The target is a polymerase nucleotidyl transferase domain-containing protein from Myxococcota: MPLPPHVAASLARFRASLVARFEGRVRETTLFGSYARGEAHEDSDVDVLVVVDDLTESERREVMDLSWAADYADPDGEWAGLSPLPFSTADVARLRSLERRLWTEIARDGVPL

The starting binder is an 89-residue miniprotein: ELEELVEAMEKMMGEFYRDLQEYRYRLKTLDDDDEEEEEEEEKLDGFRGIFKYLFKLFKKAKSAGNEEGLKIVREGLLARYLGFLKFVQ

The site spans a target helix carrying R60, M64, D65, W68 and Y72, strand residues D47 and L82 to F87, and loops carrying D45 and W79. The binder meets it mainly with its first two helices. All structures and binding effects described here are computed, not measured. Each candidate makes its replacements in the best design so far, and they are carried forward only where stated.

The first candidate replaces Q with I at position 21, Y with D at 25 and K with L at 52, and its predicted binding is far weaker than that of the start. No reliable pose emerges. Binder Q21 had hydrogen-bonded to the backbone of target L82, which isoleucine's side chain cannot do, and Y25 had covered target M64, P86 and F87. Either loss may contribute.

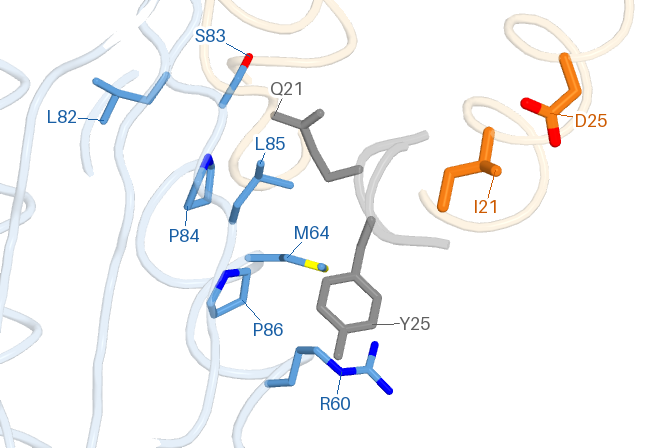
Q to I at position 21 and Y to D at 25, laid onto the earlier pose near target M64, L82 and P86, with old side chains gray, new ones orange and target residues blue. In every panel, a dashed line is a polar contact in that particular model; only those that persist from model to model count as bonds in the text.

With Y to I at position 25 and R to L at 48, predicted affinity decreases. I25 still touches target M64 and P86 and adds L85, but leaves R60 and F87. L48 cannot keep the arginine's salt bridge to target D45 or its hydrogen bond to S83, a plausible cost beside an acidic loop.

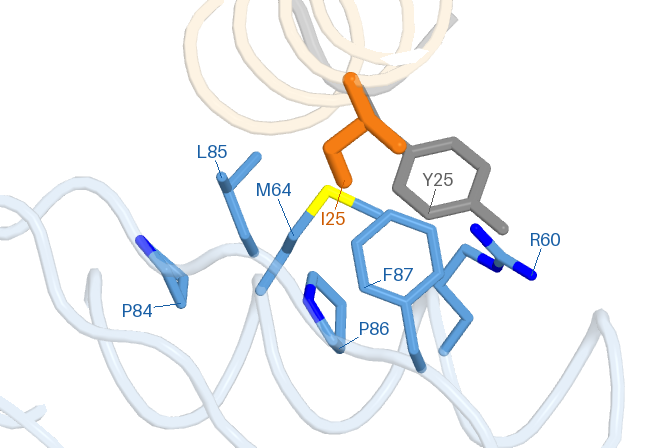
Y to I at position 25, with target R60, M64, L85, P86 and F87.

Consider E to L at position 22 and D to S at 32. Predicted affinity is raised, and both are carried forward. Position 22 trades a salt bridge with target R60 for packing against R60, R61 and M64, while S32 gives up a salt bridge with target R100. Leucine probably suits the methionine and the nonpolar stems of the arginines, although its effect is not isolated.

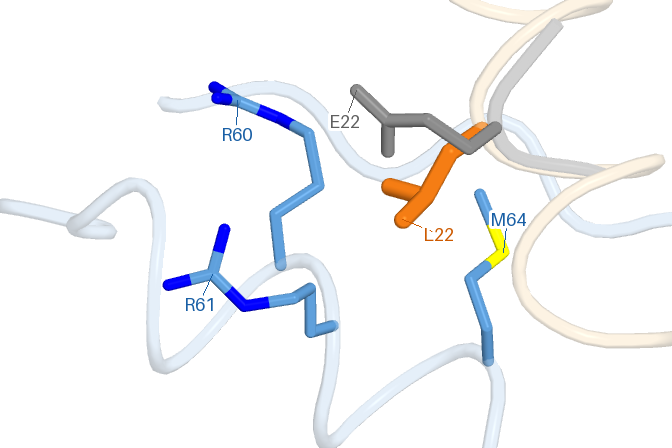
E to L at position 22, with target R60, R61 and M64.

Changing Y to W at position 17, T to A at 29 and F to M at 55 greatly destabilizes the modelled complex, leaving no dependable pose. Binder Y17 and F55 had both rested on target W68 and W79, and T29 on F87. Tryptophan may fit poorly where the tyrosine hydroxyl reached the backbone of target L82.

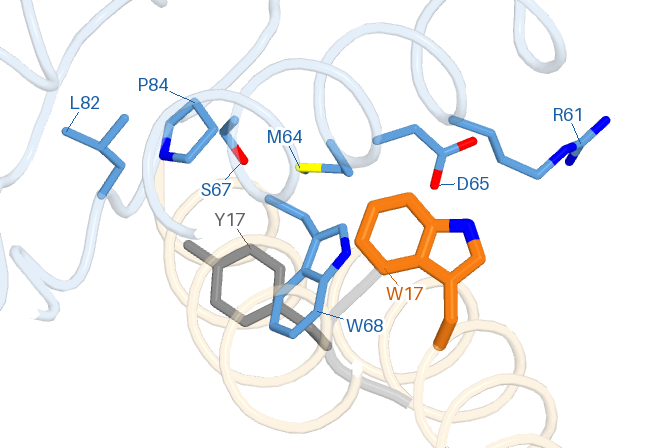
Y to W at position 17, laid onto the earlier pose near target S67, W68 and L82.

For R to N at position 24, R to Y at 48 and F to S at 51, the prediction is a steep decline from the best design so far, with no credible pose. The arginines had paired with target D47 and D45, and F51 had lain against W68 and W79. Removing charge pairing and aromatic packing together may be too much.

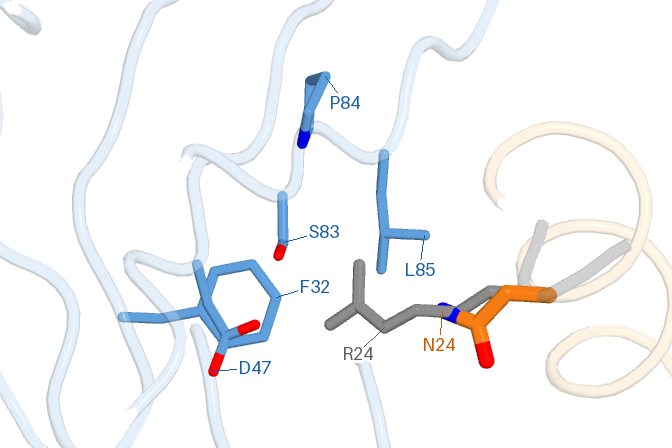
R to N at position 24, laid onto the earlier pose near target D47, S83 and L85.

The next candidate, G to A at position 14, F to I at 55 and K to L at 59, yields a predicted gain and becomes the best design so far. The added methyl of A14 settles on target W68, which glycine only grazed. I55 keeps target W68 and W79 but releases Y72, which L59 now covers after giving up lysine's hydrogen bond to the G77 backbone. Together, the aliphatic side chains appear to fit these rings better.

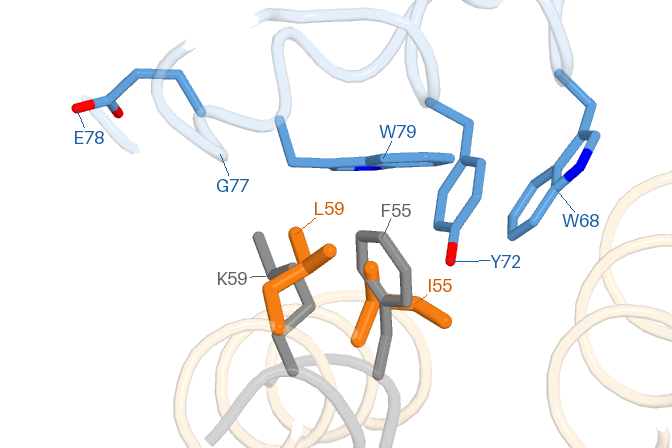
F to I at position 55 and K to L at 59, with target W68, Y72, G77 and W79.

Set against this design, E to Q at position 10 with Y to D at 25 is indistinguishable in predicted binding. Q10 stays on target Y72 and moves its hydrogen bond to W68. D25 exchanges target R60, P86 and F87 for L85. The tyrosine thus seems dispensable here, and aspartate alone may not explain the first candidate's loss.

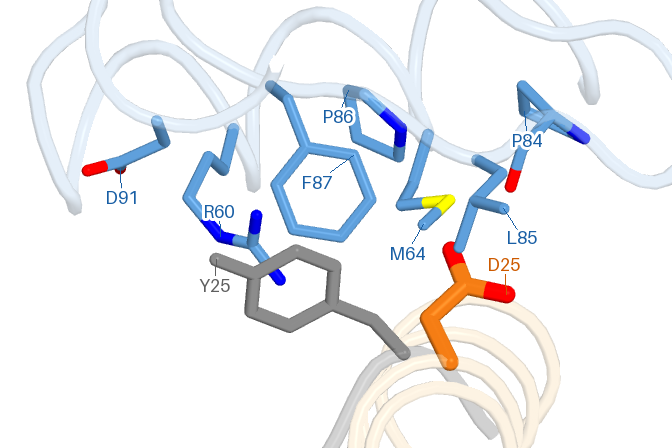
Y to D at position 25, with target R60, L85, P86 and F87.

Following R to S at position 24 and E to Q at 37, predicted affinity is maintained. S24 loses the salt bridge to target D47 and the contacts with S83 and L85, while position 37 stays at the fringe, near target R100. A new salt bridge from binder D33 to target R101 may compensate.

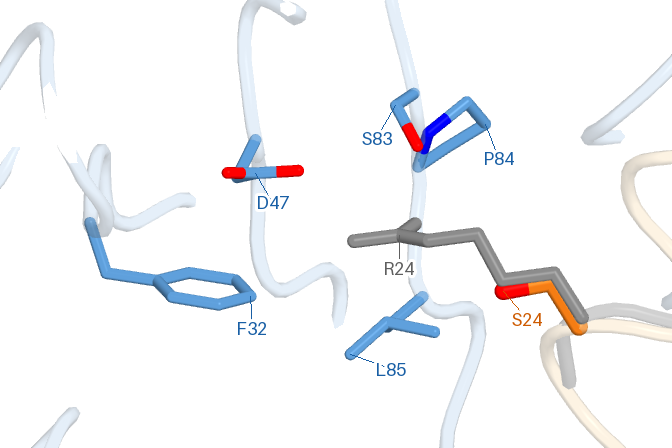
R to S at position 24, with target D47, S83 and L85.

With M to Q at position 13, Y to V at 17 and K to M at 52, predicted affinity is sharply lowered, and the binder shifts. Q13 leaves target W68, and M52 loses lysine's bonds to target D43 and D45. V17 touches only target M64, apparently too short to span S67, W68, W79 and L82 as tyrosine did.

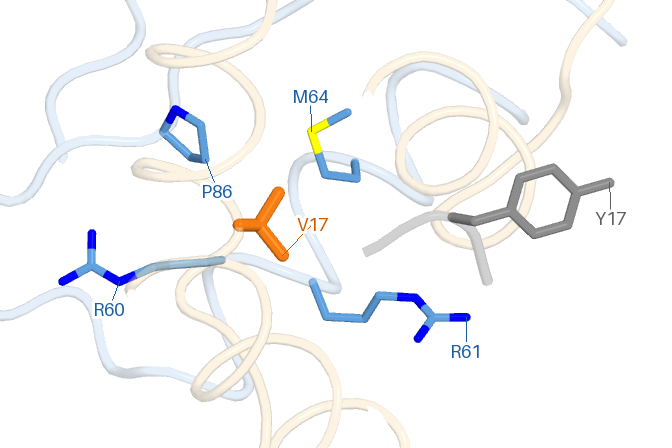
Y to V at position 17, with the old binder laid onto the new pose near target R60, R61 and M64.

Replacing E with Q at position 10, A with Y at 14 and R with D at 18 destabilizes the modelled complex. Q10 preserves the contacts with target Y72, and Y14 keeps W68 while adding a hydrogen bond to D65. D18, however, puts a negative charge beside target D65, where arginine formed a salt bridge. Repulsion is a likely cause, though tyrosine's bulk may also matter.

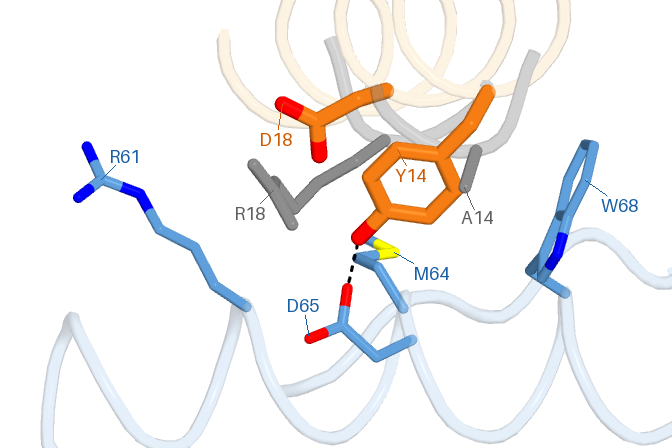
A to Y at position 14 and R to D at 18, with target R61, M64, D65 and W68.

Y to L at position 17, R to K at 18 and R to K at 48 bring no clear departure in predicted affinity. The lysines preserve the salt bridges to target D65 and D45. L17 retains only the packing on target W79, so the tyrosine's hydrogen bonds appear nonessential in this combination.

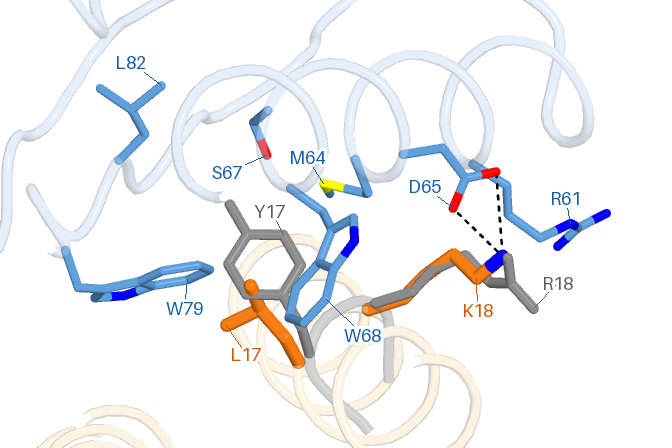
Y to L at position 17 and R to K at 18, with target M64, D65, W68 and W79.

E to Q at position 10 with F to L at 51 makes no appreciable difference to predicted complex formation. Q10 packs against target Y72 and hydrogen-bonds to W68. L51 loses phenylalanine's contact with W68, suggesting that this contact contributes little.

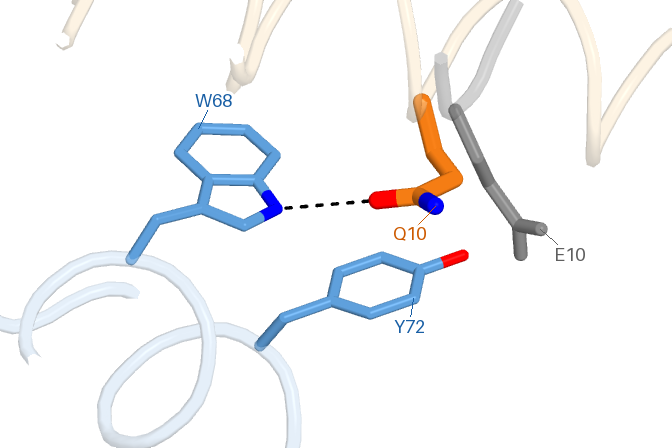
E to Q at position 10, with target W68 and Y72.

The candidate with R to Q at position 18, Q to F at 21 and F to Y at 58 is far inferior in predicted binding. Q18 loses target R61, M64 and D65, and Y58 no longer rests on target Y72. F21 reaches target L85 but cannot supply glutamine's hydrogen bonds to L82 and S83. The loss cannot be assigned to any one replacement.

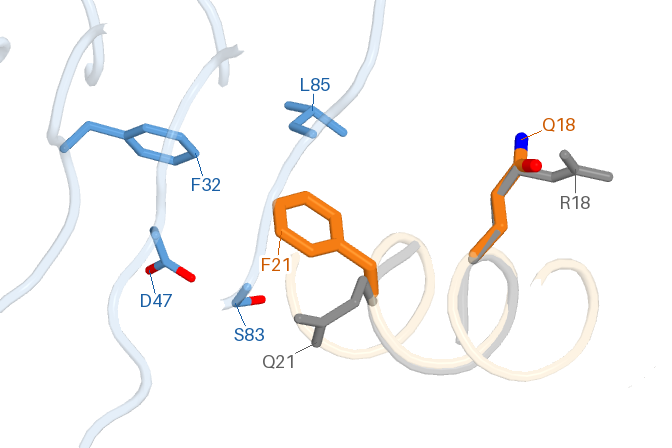
R to Q at position 18 and Q to F at 21, with the old binder laid onto the new pose near target D47, S83 and L85.

After E to V at position 10, L to I at 22 and F to V at 51, predicted affinity decreases greatly, and no pose is trustworthy. The original residues had touched target Y72, the R60 to M64 patch and W68, respectively. All the new side chains branch at the beta carbon, which may suit these helical positions poorly.

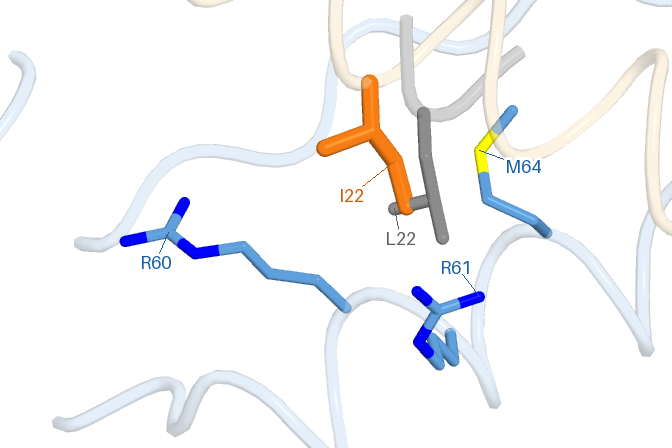
L to I at position 22, with target R60, R61 and M64.

Consider Y to V at position 25 and K to N at 52. Predicted affinity is raised, and this becomes the best design so far. V25 loses a hydrogen bond to target R60 but keeps the packing on R60, P86 and F87 and adds L85. N52 trades lysine's bonds to target D43 and D45 for hydrogen bonds to D45 and W79, and also lies against W79. Both shorter side chains may fit more closely.

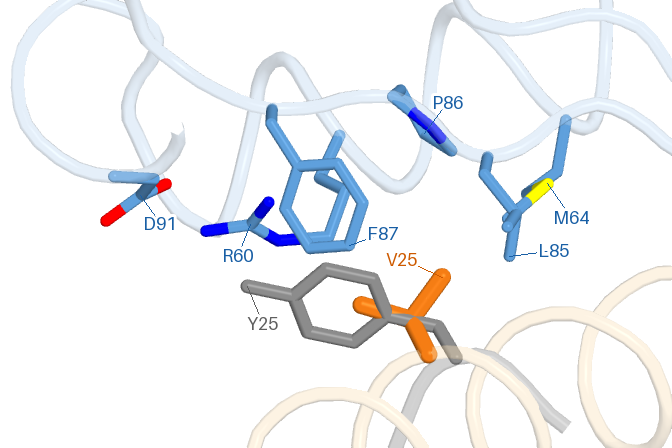
Y to V at position 25, with target R60, L85, P86 and F87.

R to K at position 24 with S to E at 32 leaves the modelled complex about as stable. K24 loses the salt bridge to target D47 but still engages S83 and L85, again suggesting that this bridge is expendable. Position 32 makes no lasting contact before or after.

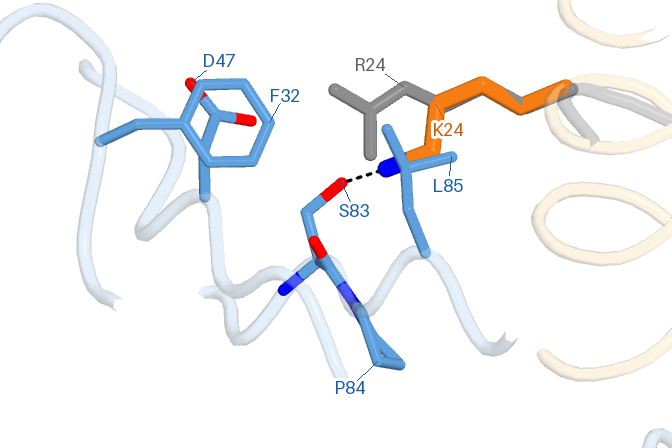
R to K at position 24, with target D47, S83 and L85.

For L to M at position 22 and S to E at 32, predicted affinity shows no real departure from the best design so far. M22 covers target R60, R61 and M64, as leucine did, and extends to E57, while E32 only brushes target R100. A flexible nonpolar chain seems to serve this patch equally well.

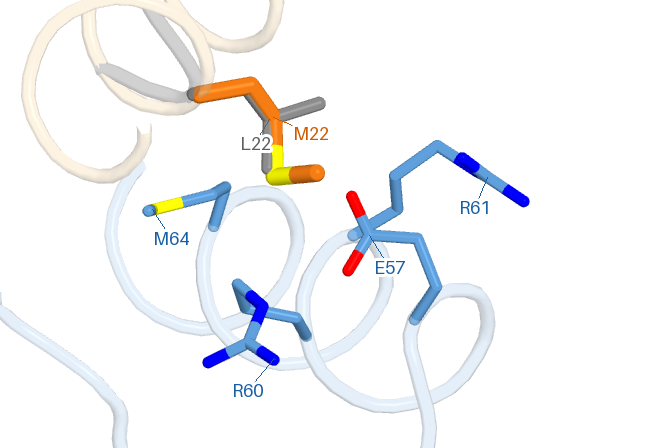
L to M at position 22, with target E57, R60, R61 and M64.

K to A at position 28 with I to K at 72 makes little difference to predicted complex formation. A28 keeps target L85 and swaps L102 for F87, which binder T29 releases, so the packing is largely redistributed. Binder position 72, in the third helix, stays off the interface.

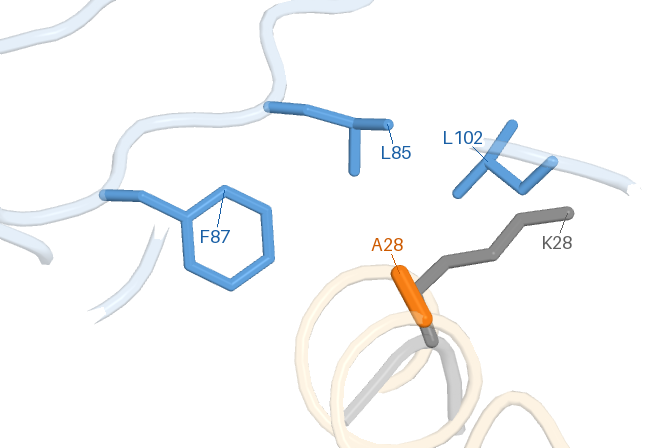
K to A at position 28, with target L85, F87 and L102.

With E to L at position 10, L to V at 22 and F to R at 51, predicted binding is far inferior, and no convincing pose is found. L10 cannot hydrogen-bond to target Y72, V22 has less reach toward R60, R61 and M64, and R51 introduces a charge near target W68 and W79. Any of these could contribute.

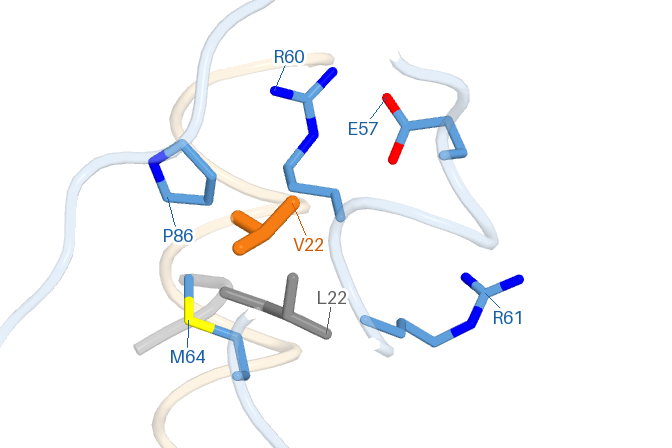
L to V at position 22, laid onto the earlier pose near target R60, R61 and M64.

The best design overall has a confidently modelled interface and is predicted to bind far better than the start. It carries A14, L22, V25, S32, N52, I55 and L59: ELEELVEAMEKMMAEFYRDLQLYRVRLKTLDSDDEEEEEEEEKLDGFRGIFNYLIKLFLKAKSAGNEEGLKIVREGLLARYLGFLKFVQ

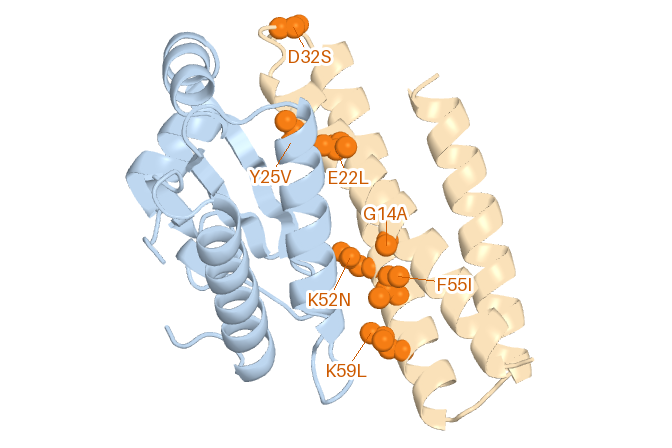
The final complex, with the target pale blue, the binder pale orange and side chains that differ from the start as orange spheres.

The predictions favor aliphatic packing across this target, although every replacement was tested alongside others. The aromatic patch of target W68, Y72 and W79 is well served by binder A14, I55 and L59, with M13, Y17 and F58 retained. Target R60, R61 and M64 suit leucine or methionine at position 22, and L85 to F87 suit valine at 25.

Around that packing, the predictions favor a positive charge at binder position 18 for target D65 and at 48 for target D45, glutamine at 21 for the L82 backbone, asparagine at 52 for D45 and W79, and glutamate or glutamine at 10 beside Y72. Binder positions 24, 28 and 32 appear more permissive.

The changes to avoid, each seen only in candidates with lower predicted affinity, are loss of the positive charge at 18 or 48, nonpolar residues at 10 or 21, tryptophan or valine at 17, beta-branched residues at 22, and serine, valine or arginine at 51.